# Mutating a minibinder against a bacterial nucleotidyltransferase domain

A glutamate on one of the target's helices stood out in this binding site, surrounded by aromatic, polar and positively charged side chains from the binder. The target was a bacterial polymerase beta nucleotidyltransferase domain-containing protein, and the binder was an 85-residue minibinder. All structures and binding effects described here came from computation, with nothing measured.

Target sequence: MAVAVDTLLARRDEARRARRIALYAETRRRLREALAELVPGHRIWVFGSLTTPGRFNDRSDVDLALAEESQSISLGRLASELTERIGRPVDVVLLDRCRLRDRILRDGEQWTC

Starting binder sequence: MTLLADRVVPRQDVPGRTTRFTLEADDDDEVVVYIFVFFYDDFTRVSVFVRGEKRFGAYYPPTDLRVRVEYDVERDRLAVEVRVL

Co-folded model of the target and the binder:
Amino acid sequence: MAVAVDTLLARRDEARRARRIALYAETRRRLREALAELVPGHRIWVFGSLTTPGRFNDRSDVDLALAEESQSISLGRLASELTERIGRPVDVVLLDRCRLRDRILRDGEQWTC
Amino acid sequence: MTLLADRVVPRQDVPGRTTRFTLEADDDDEVVVYIFVFFYDDFTRVSVFVRGEKRFGAYYPPTDLRVRVEYDVERDRLAVEVRVL
């Protein structure tokens, strides 16, 4: 009985982690597609939990920094369009106007759309 | 069926508004529901996502709206009613 219970808890924990990893991968896939459509050729940094497979979960937002302002879509509209495509809140900041700039450049992931 | 929202959403000069609900499901699972209202110049879009998938999406005039959302976790049934004000 005790051994069987420990095995069930271990399977549950593995399933939960596998789910978070799958969510991470799918969210990044949708994000790449959406960015390629909305801001082609722009440099962006992904930061926060979407950079860490085991930490991203159902309640996580998506955090992005854009290297330069788009001439075709405002930051507010870009965030709304991304949110619609991703199915969760997406926060977009300008890298050079953000007090987290150095942290994002150090710890974030740079993507080119 | 759980009533998640029944409220007037006033037209605003901001990109949009987001409301999140976290609901308990059987087997220690959680269901996240988002209601997004996006304000565009010519229309307002209302979208409802359940577990990251869009279950409702429609365009409305750029006016105040009354938005009612119900969700049944056990049956996975969503009911959305939007009235133009």
């Amino acid at each position: 009985m005790a051994v069987a219970v420990d095995t069930l808890l271990a399977r549950r924990d593995e399933a939960r982690r596998a789910r978070r990893i799958a969510l991470y991968a799918e969210t990044r896939r949708r994000l790449r597609e959406a960015l390629a459509e909305l801001v082609p050729g722009h440099r962006i940094w992904v930061f926060g939990s979407l950079t860490t497979p085991g930490r991203f979960n159902d309640r996580s937002d998506v955090d992005l920094a854009l290297a330069e302002e788009s001439q075709s879509i405002s930051l507010g509209r870009l965030a709304s369009e991304l949110t619609e495509r991703i199915g969760r809140p997406v926060d977009v900041v300008l890298l050079d106007r953000c007090r987290l700039r150095d942290r994002i450049l150090r710890d974030g992931e740079q993507w080119t759309c | 069926m759980t009533l998640l929202a029944d409220r007037v959403v006033p037209r605003q000069d901001v990109p949009g508004r987001t409301t999140r609900f976290t609901l308990e499901a059987d087997d220690d699972d959680e269901v996240v529901v988002y209601i997004f209202v996006f304000f565009y110049d010519d229309f307002t879009r209302v979208s409802v996502f359940v577990r990251g998938e869009k279950r409702f999406g429609a365009y409305y005039p750029p006016t105040d709206l009354r938005v009612r959302v119900e969700y049944d976790v056990e049956r996975d049934r969503l009911a959305v009613e939007v009235r133009v004000l």

That glutamate, Glu84, met the binder's Phe38, Arg45, Ser47, Phe49 and Lys54. The binder's third strand laid aromatic side chains along the target from Arg77 to Pro89, while its acidic residues paired with the target's Arg16, Arg30 and Arg59. Each trial mutated the current lead, the best design up to that point, and was compared with it.

## Trial 1: G16T and Y34L

G16T replaced a glycine in the binder's second strand that only grazed the target's Ser80. Y34L replaced a third-strand tyrosine resting on the target's Arg88 and Pro89. When both were made, predicted binding went down, and the starting design remained the lead.

Thr16 hydrogen-bonded to Ser80, Leu34 kept the tyrosine's partners, and the binder's Arg20 gained a salt bridge to the target's Asp61. Leucine may have covered the target loop less well than a flat ring, but either mutation could have caused the decline.

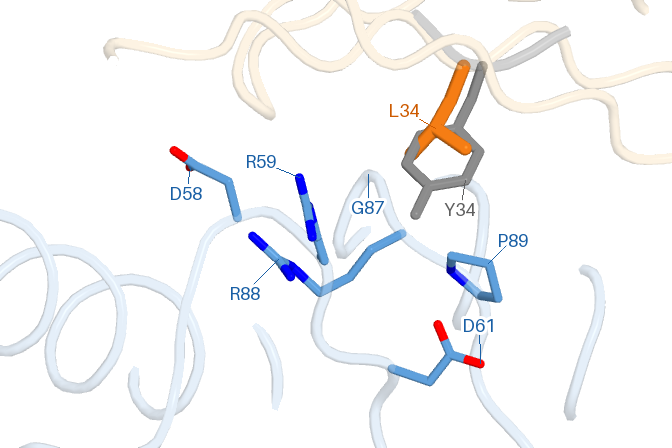
Y34L near the target's Asp58, Arg59, Arg88 and Pro89, with the old side chain in gray, the new one in orange and target residues in blue. Each close-up shows one of several predicted models, with close polar atoms joined by dashes; the text follows the consensus of the predictions, so the two can differ.

## Trial 2: P15D and Y40W

The binder's Pro15, in a loop, lay against the target's Gly76. Tyr40, in the third strand, packed on the target's Arg77 and hydrogen-bonded to Glu81. The P15D and Y40W variant had higher predicted affinity than the current lead, and both mutations were carried forward.

Asp15 stayed against Gly76. Trp40 spread across Arg77, Ser80, Glu81 and Glu84 and hydrogen-bonded to Ser80, while the binder's Phe49 lost touch with Glu84. Tryptophan's larger ring system plausibly covered more of the helix, though this trial alone could not divide the credit.

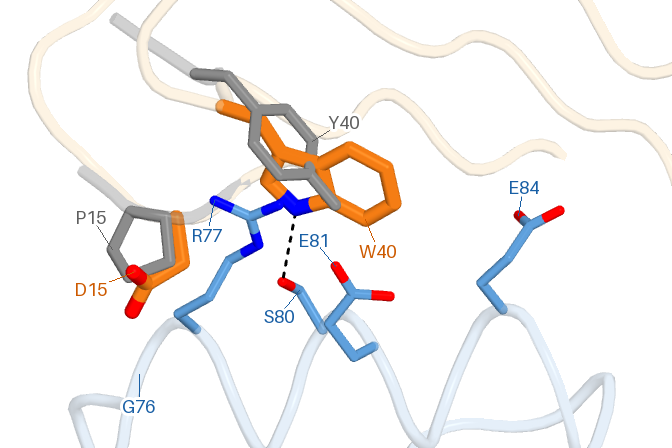
Y40W and P15D with the target's Gly76, Arg77, Ser80, Glu81 and Glu84.

## Trial 3: F49L

Phe49, in the binder's fourth strand, sat on the target's Gly87. What F49L produced was much weaker predicted binding, and it was discarded.

Leu49 still reached Gly87, but the binder's Phe36 no longer did. Asp15 also left Gly76, and Trp40 left Glu81. Glycine has no side chain and exposes backbone on which a flat ring can lie, so a branched leucine may have seated the binder less well.

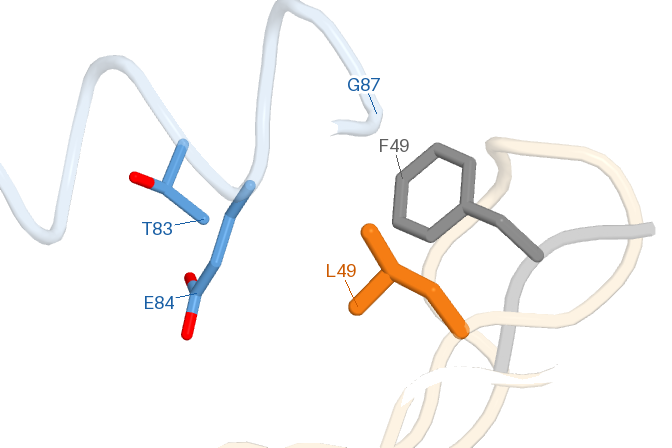
F49L beside the target's Thr83, Glu84 and Gly87.

## Trial 4: F49H

F49H exchanged the same ring over Gly87 for histidine. With it in place, the target was predicted to be engaged far worse than by the current lead, so Phe49 stayed.

His49 touched Gly87, but the binder's Trp40 lost both its packing and its hydrogen bond with Ser80. Histidine is flat, yet smaller and more polar than phenylalanine. Together with the leucine result, this suggested that the position needed a ring that was also large and hydrophobic.

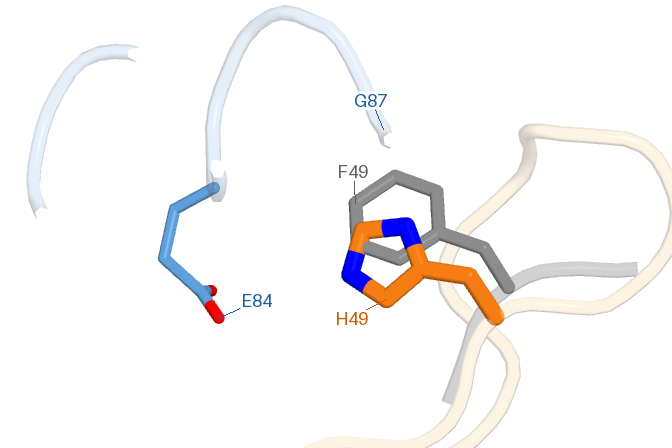
F49H beside the target's Glu84 and Gly87.

## Trial 5: D15N and F49L

D15N removed the charge from the binder residue lying on Gly76, and F49L changed the one lying on Gly87. The resulting complex was predicted to hold together much less tightly than the current lead's, and neither mutation was kept.

Asn15 had no steady partner. Leu49 remained on Gly87, but the binder's Phe36 came away from Gly87 and Arg88, and its Arg20 traded a hydrogen bond to the backbone of Arg59 for an unfavorable approach to that residue's charge. Since F49L alone had been very costly, little could be inferred about D15N.

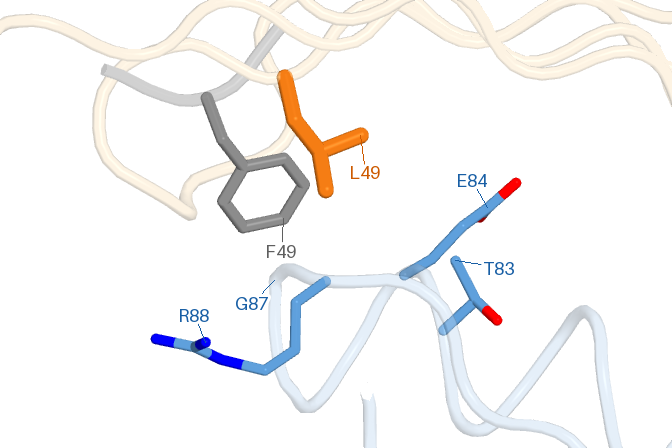
F49L with the target's Thr83, Glu84, Gly87 and Arg88.

## Trial 6: E53S

Glu53, in the binder's fifth strand, formed a salt bridge with the target's Arg30. The computed binding outlook for E53S was strongly negative, and the glutamate was retained.

Ser53 made no lasting contact, and the rest of the interface was unchanged. Serine is short and neutral, so the missing charge pair was the likeliest explanation.

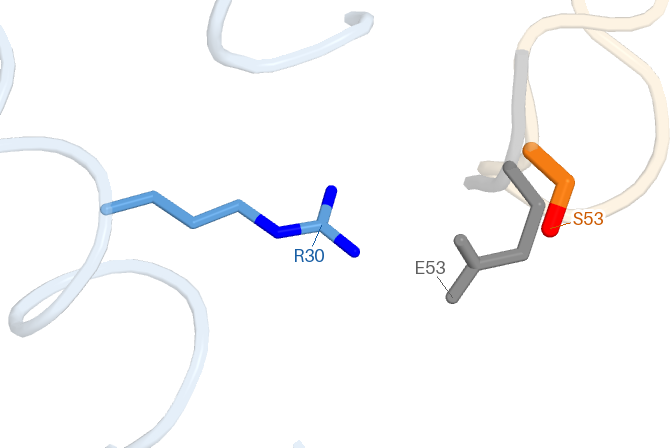
E53S and the target's Arg30.

## Trial 7: E30K

The binder's Glu30, in a loop, paired with the target's Arg59. When E30K reversed its charge, predicted binding fell sharply, leaving the lead unchanged.

Lys30 found no stable partner, and the return of the binder's Phe49 to Glu84 did not compensate. This part of the target was rich in arginine, so lysine probably added repulsion as well as removing an attraction.

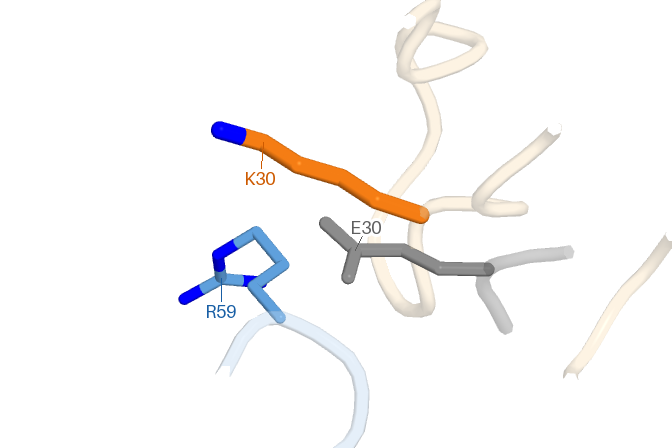
E30K and the target's Arg59.

## Trial 8: T18I

Thr18, in the binder's second strand, just brushed the target's Pro89. The T18I variant roughly matched the current lead in predicted affinity and was not adopted.

The more hydrophobic Ile18 packed on Pro89, but the binder's Phe36 lost its own contact there. One side chain seemed simply to have taken over from another, and a new salt bridge from the binder's Asp41 to Arg77 brought no evident net benefit.

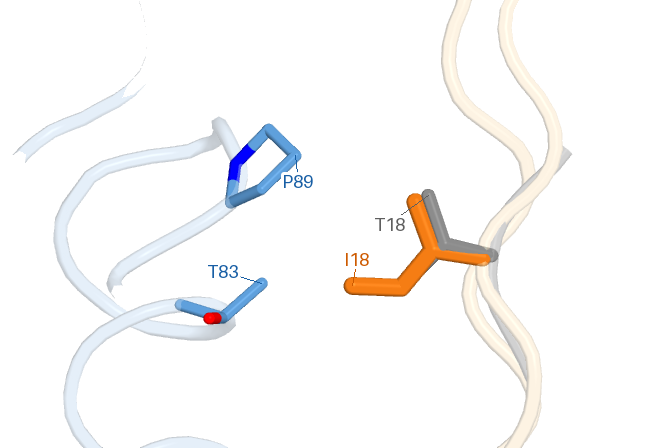
T18I near the target's Thr83 and Pro89.

## Trial 9: R20Y

Arg20, also in the second strand, lay against the target's Arg59 and hydrogen-bonded to its backbone. R20Y left predicted binding essentially unaltered, and the lead kept its arginine.

Tyr20 packed on Pro89 instead. The binder's Asp15 moved from Gly76 into a salt bridge with Arg77, and Gly16 and Thr18 formed hydrogen bonds to Ser80 while Trp40 lost its own. These gains and losses apparently balanced.

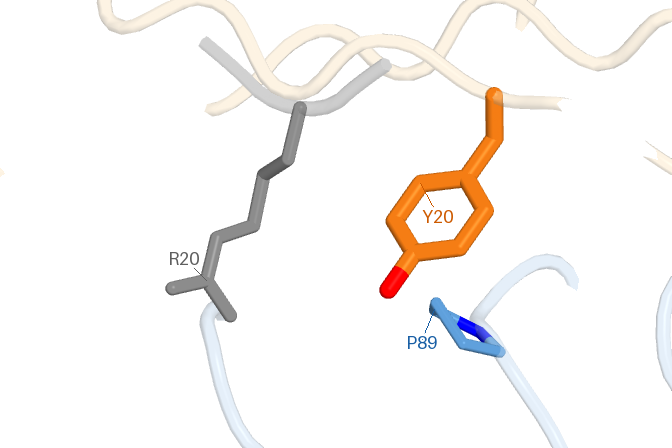
R20Y near the target's Pro89, with the old binder laid onto the new pose.

## Trial 10: W40Y

W40Y restored tyrosine where the binder's tryptophan spanned Arg77, Ser80, Glu81 and Glu84. With this reversal, the target was predicted to be engaged worse than by the current lead, so Trp40 stayed.

Tyr40 returned to packing on Arg77 and hydrogen-bonding to Glu81, and Phe49 regained Glu84. Because Asp15 was present in both designs, this comparison isolated a benefit from tryptophan, probably its broader coverage of the helix.

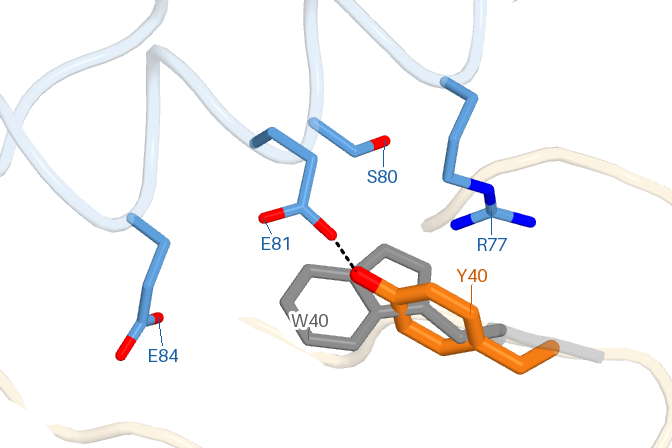
W40Y with the target's Arg77, Ser80, Glu81 and Glu84.

## Trial 11: I35V

Ile35 lay in the binder's third strand, between Tyr34 and Phe36, without steady contact with the target. The I35V complex was predicted to be tighter than the current lead's, and this variant became the lead.

Val35 made no contact either. Elsewhere, the binder's Asp15 left Gly76 for a salt bridge with Arg77, Glu24 paired with Arg59, and Arg20 shifted from the backbone of Arg59 to Pro89. Neighboring side chains in a strand point to opposite faces, so removing a methyl group may have adjusted the sheet from behind.

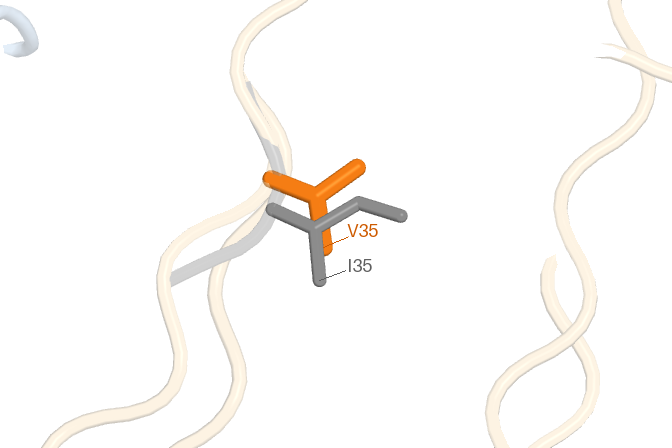
I35V, with no target residue close enough to be drawn.

## Trial 12: L23Y

Leu23, in the binder's second strand, likewise had no regular target partner. The computed binding outlook for L23Y was positive, and the mutation was carried forward.

Tyr23 stayed clear of the target, but the backbone of the binder's nearby Ala25 gained a hydrogen bond to Arg59, and Asp15 packed on Arg77. Glu30 came to rest on the target's Arg19 and lost a salt bridge with Arg16, while Phe36 left Gly87. The larger side chain may have repositioned the adjoining loop, although the contacts did not establish a cause.

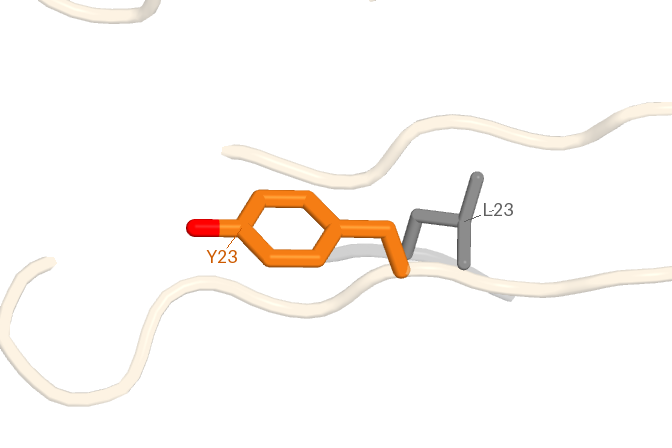
L23Y, with no target residue near enough to be shown.

## Trial 13: E24W and V32R

The binder's Glu24, in the second strand, packed and formed a salt bridge with Arg59. Val32, in the third, nestled against the target's Asp58 and Arg59. When E24W and V32R were made together, predicted binding dropped steeply, and both were discarded.

Trp24 touched Arg59 but could not pair with its charge. Arg32 hydrogen-bonded to the backbone of Asp58, yet came close to the positive Arg88. The binder's Ala25 and Asp29 also lost their backbone hydrogen bonds to Arg59. Both mutations worsened the charge match, so either could have been responsible.

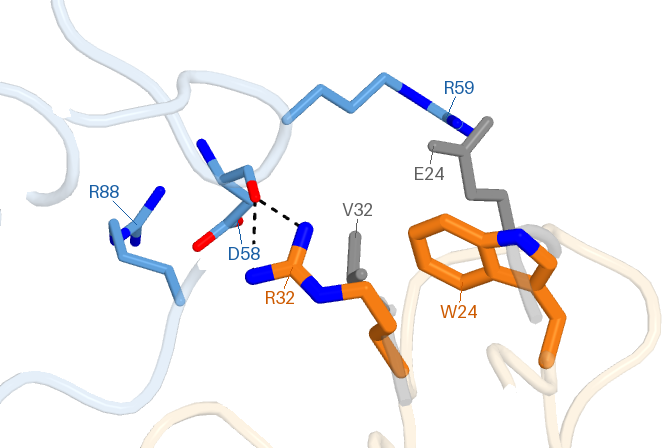
V32R and E24W with the target's Asp58, Arg59 and Arg88.

## Trial 14: Y34D and W40Y

The binder's Tyr34 covered Arg88 and Pro89, and Trp40 covered the helix from Arg77 to Glu84. The Y34D and W40Y variant had far lower predicted affinity than the current lead and was dropped.

The binder could not be placed reliably on the target, so there were no new contacts to interpret. W40Y had already been unfavorable alone. Replacing a packing ring with a small, charged aspartate plausibly added to the damage, but that effect was not isolated.

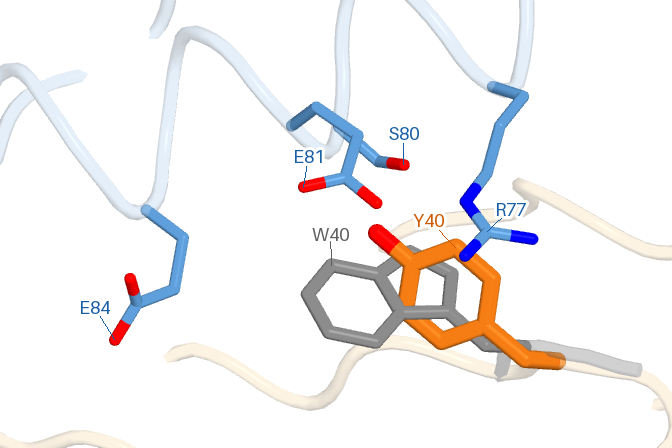
W40Y near the target's Arg77, Ser80, Glu81 and Glu84, with the variant laid onto the earlier design's pose.

## Trial 15: F49L

In the current lead, the binder's Phe49 packed on both Glu84 and Gly87. What F49L produced here was much weaker predicted binding, and it was not kept.

No trustworthy bound arrangement emerged. The apparent need for phenylalanine had evidently persisted through the changes at positions 23 and 35.

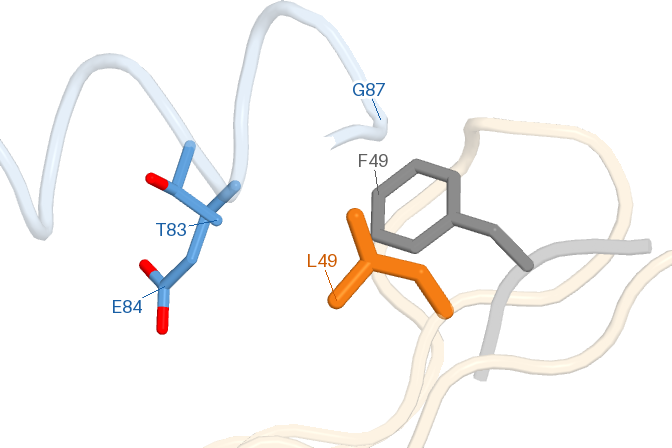
F49L near the target's Thr83, Glu84 and Gly87.

## Trial 16: E30P

The binder's Glu30 now lay against the target's Arg19 and Asp58, close to the latter's negative charge. With E30P in place, the target was predicted to be engaged worse than by the current lead, so the glutamate remained.

Pro30 packed on Arg59, but Ala25 and Asp29 lost their backbone hydrogen bonds to it, and the binder's Ser47 no longer packed on Glu84. Proline's rigid ring may have distorted the loop. Like lysine, it also removed an acid from arginine-rich surroundings, which perhaps outweighed any relief from repulsion by Asp58.

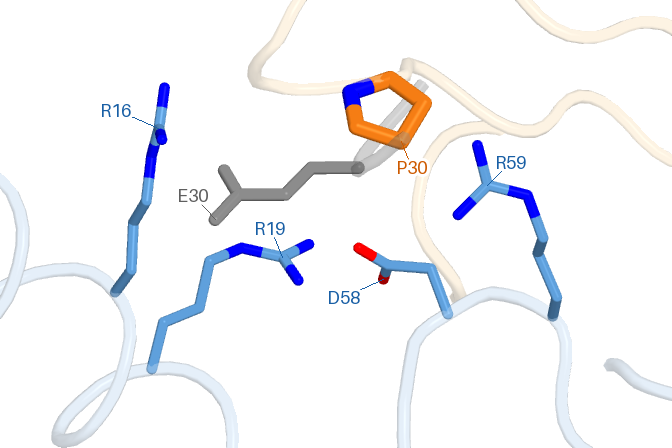
E30P among the target's Arg16, Arg19, Asp58 and Arg59.

## Trial 17: F38W

Phe38, in the binder's third strand, packed on the target's Ser80, Thr83 and Glu84. The F38W complex was predicted to be much less tight than the current lead's, and the mutation was set aside.

Trp38 kept those partners and added a hydrogen bond to Glu84. However, the binder's Asp15 lost its packing and salt bridge with Arg77, and Ala25 lost its hydrogen bond to Arg59. Extra bulk in the middle of the interface may have levered the edges away.

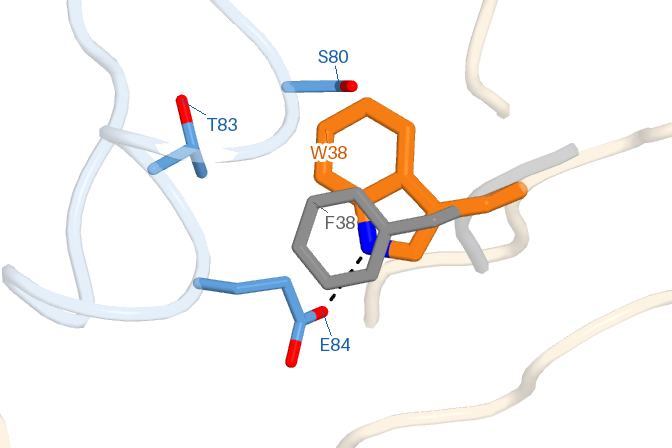
F38W against the target's Ser80, Thr83 and Glu84.

## The final design

The best design was the lead from trial 12, carrying P15D, L23Y, I35V and Y40W. It was predicted to bind far better than the starting design, with a confidently modelled interface.

Final binder sequence: MTLLADRVVPRQDVDGRTTRFTYEADDDDEVVVYVFVFFWDDFTRVSVFVRGEKRFGAYYPPTDLRVRVEYDVERDRLAVEVRVL

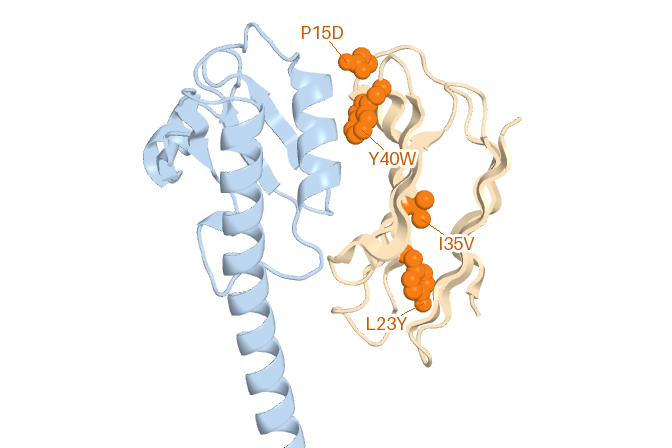
The final complex, with the target in pale blue, the binder in pale orange and the side chains that differ from the start as orange spheres.

## What this target wants from a binder

The predictions favored aromatic side chains of the appropriate size along the target's helix and the loop after it: tryptophan at binder position 40, and phenylalanine at 38 and 49. Tyr34 and Phe36 extended this surface over Arg88 and Pro89, though neither was tested alone. Tyrosine at 40, tryptophan at 38, and leucine or histidine at 49 were all disfavored.

Around that surface, the models favored complementary charges, most clearly the binder's Glu53 opposite Arg30 and its Glu30 near the target's arginines. Asp15 and Glu24 paired with Arg77 and Arg59 in the final model, while Arg45, Ser47 and Lys54 held Glu84, but their separate contributions were not established.

The predictions argued against adding positive charge near Arg59 and Arg88, or disturbing the binder loop whose backbone held Arg59. They also favored Val35 and Tyr23, neither of which made steady contact with the target, whereas an added hydrogen bond or hydrophobic contact did not by itself improve predicted binding.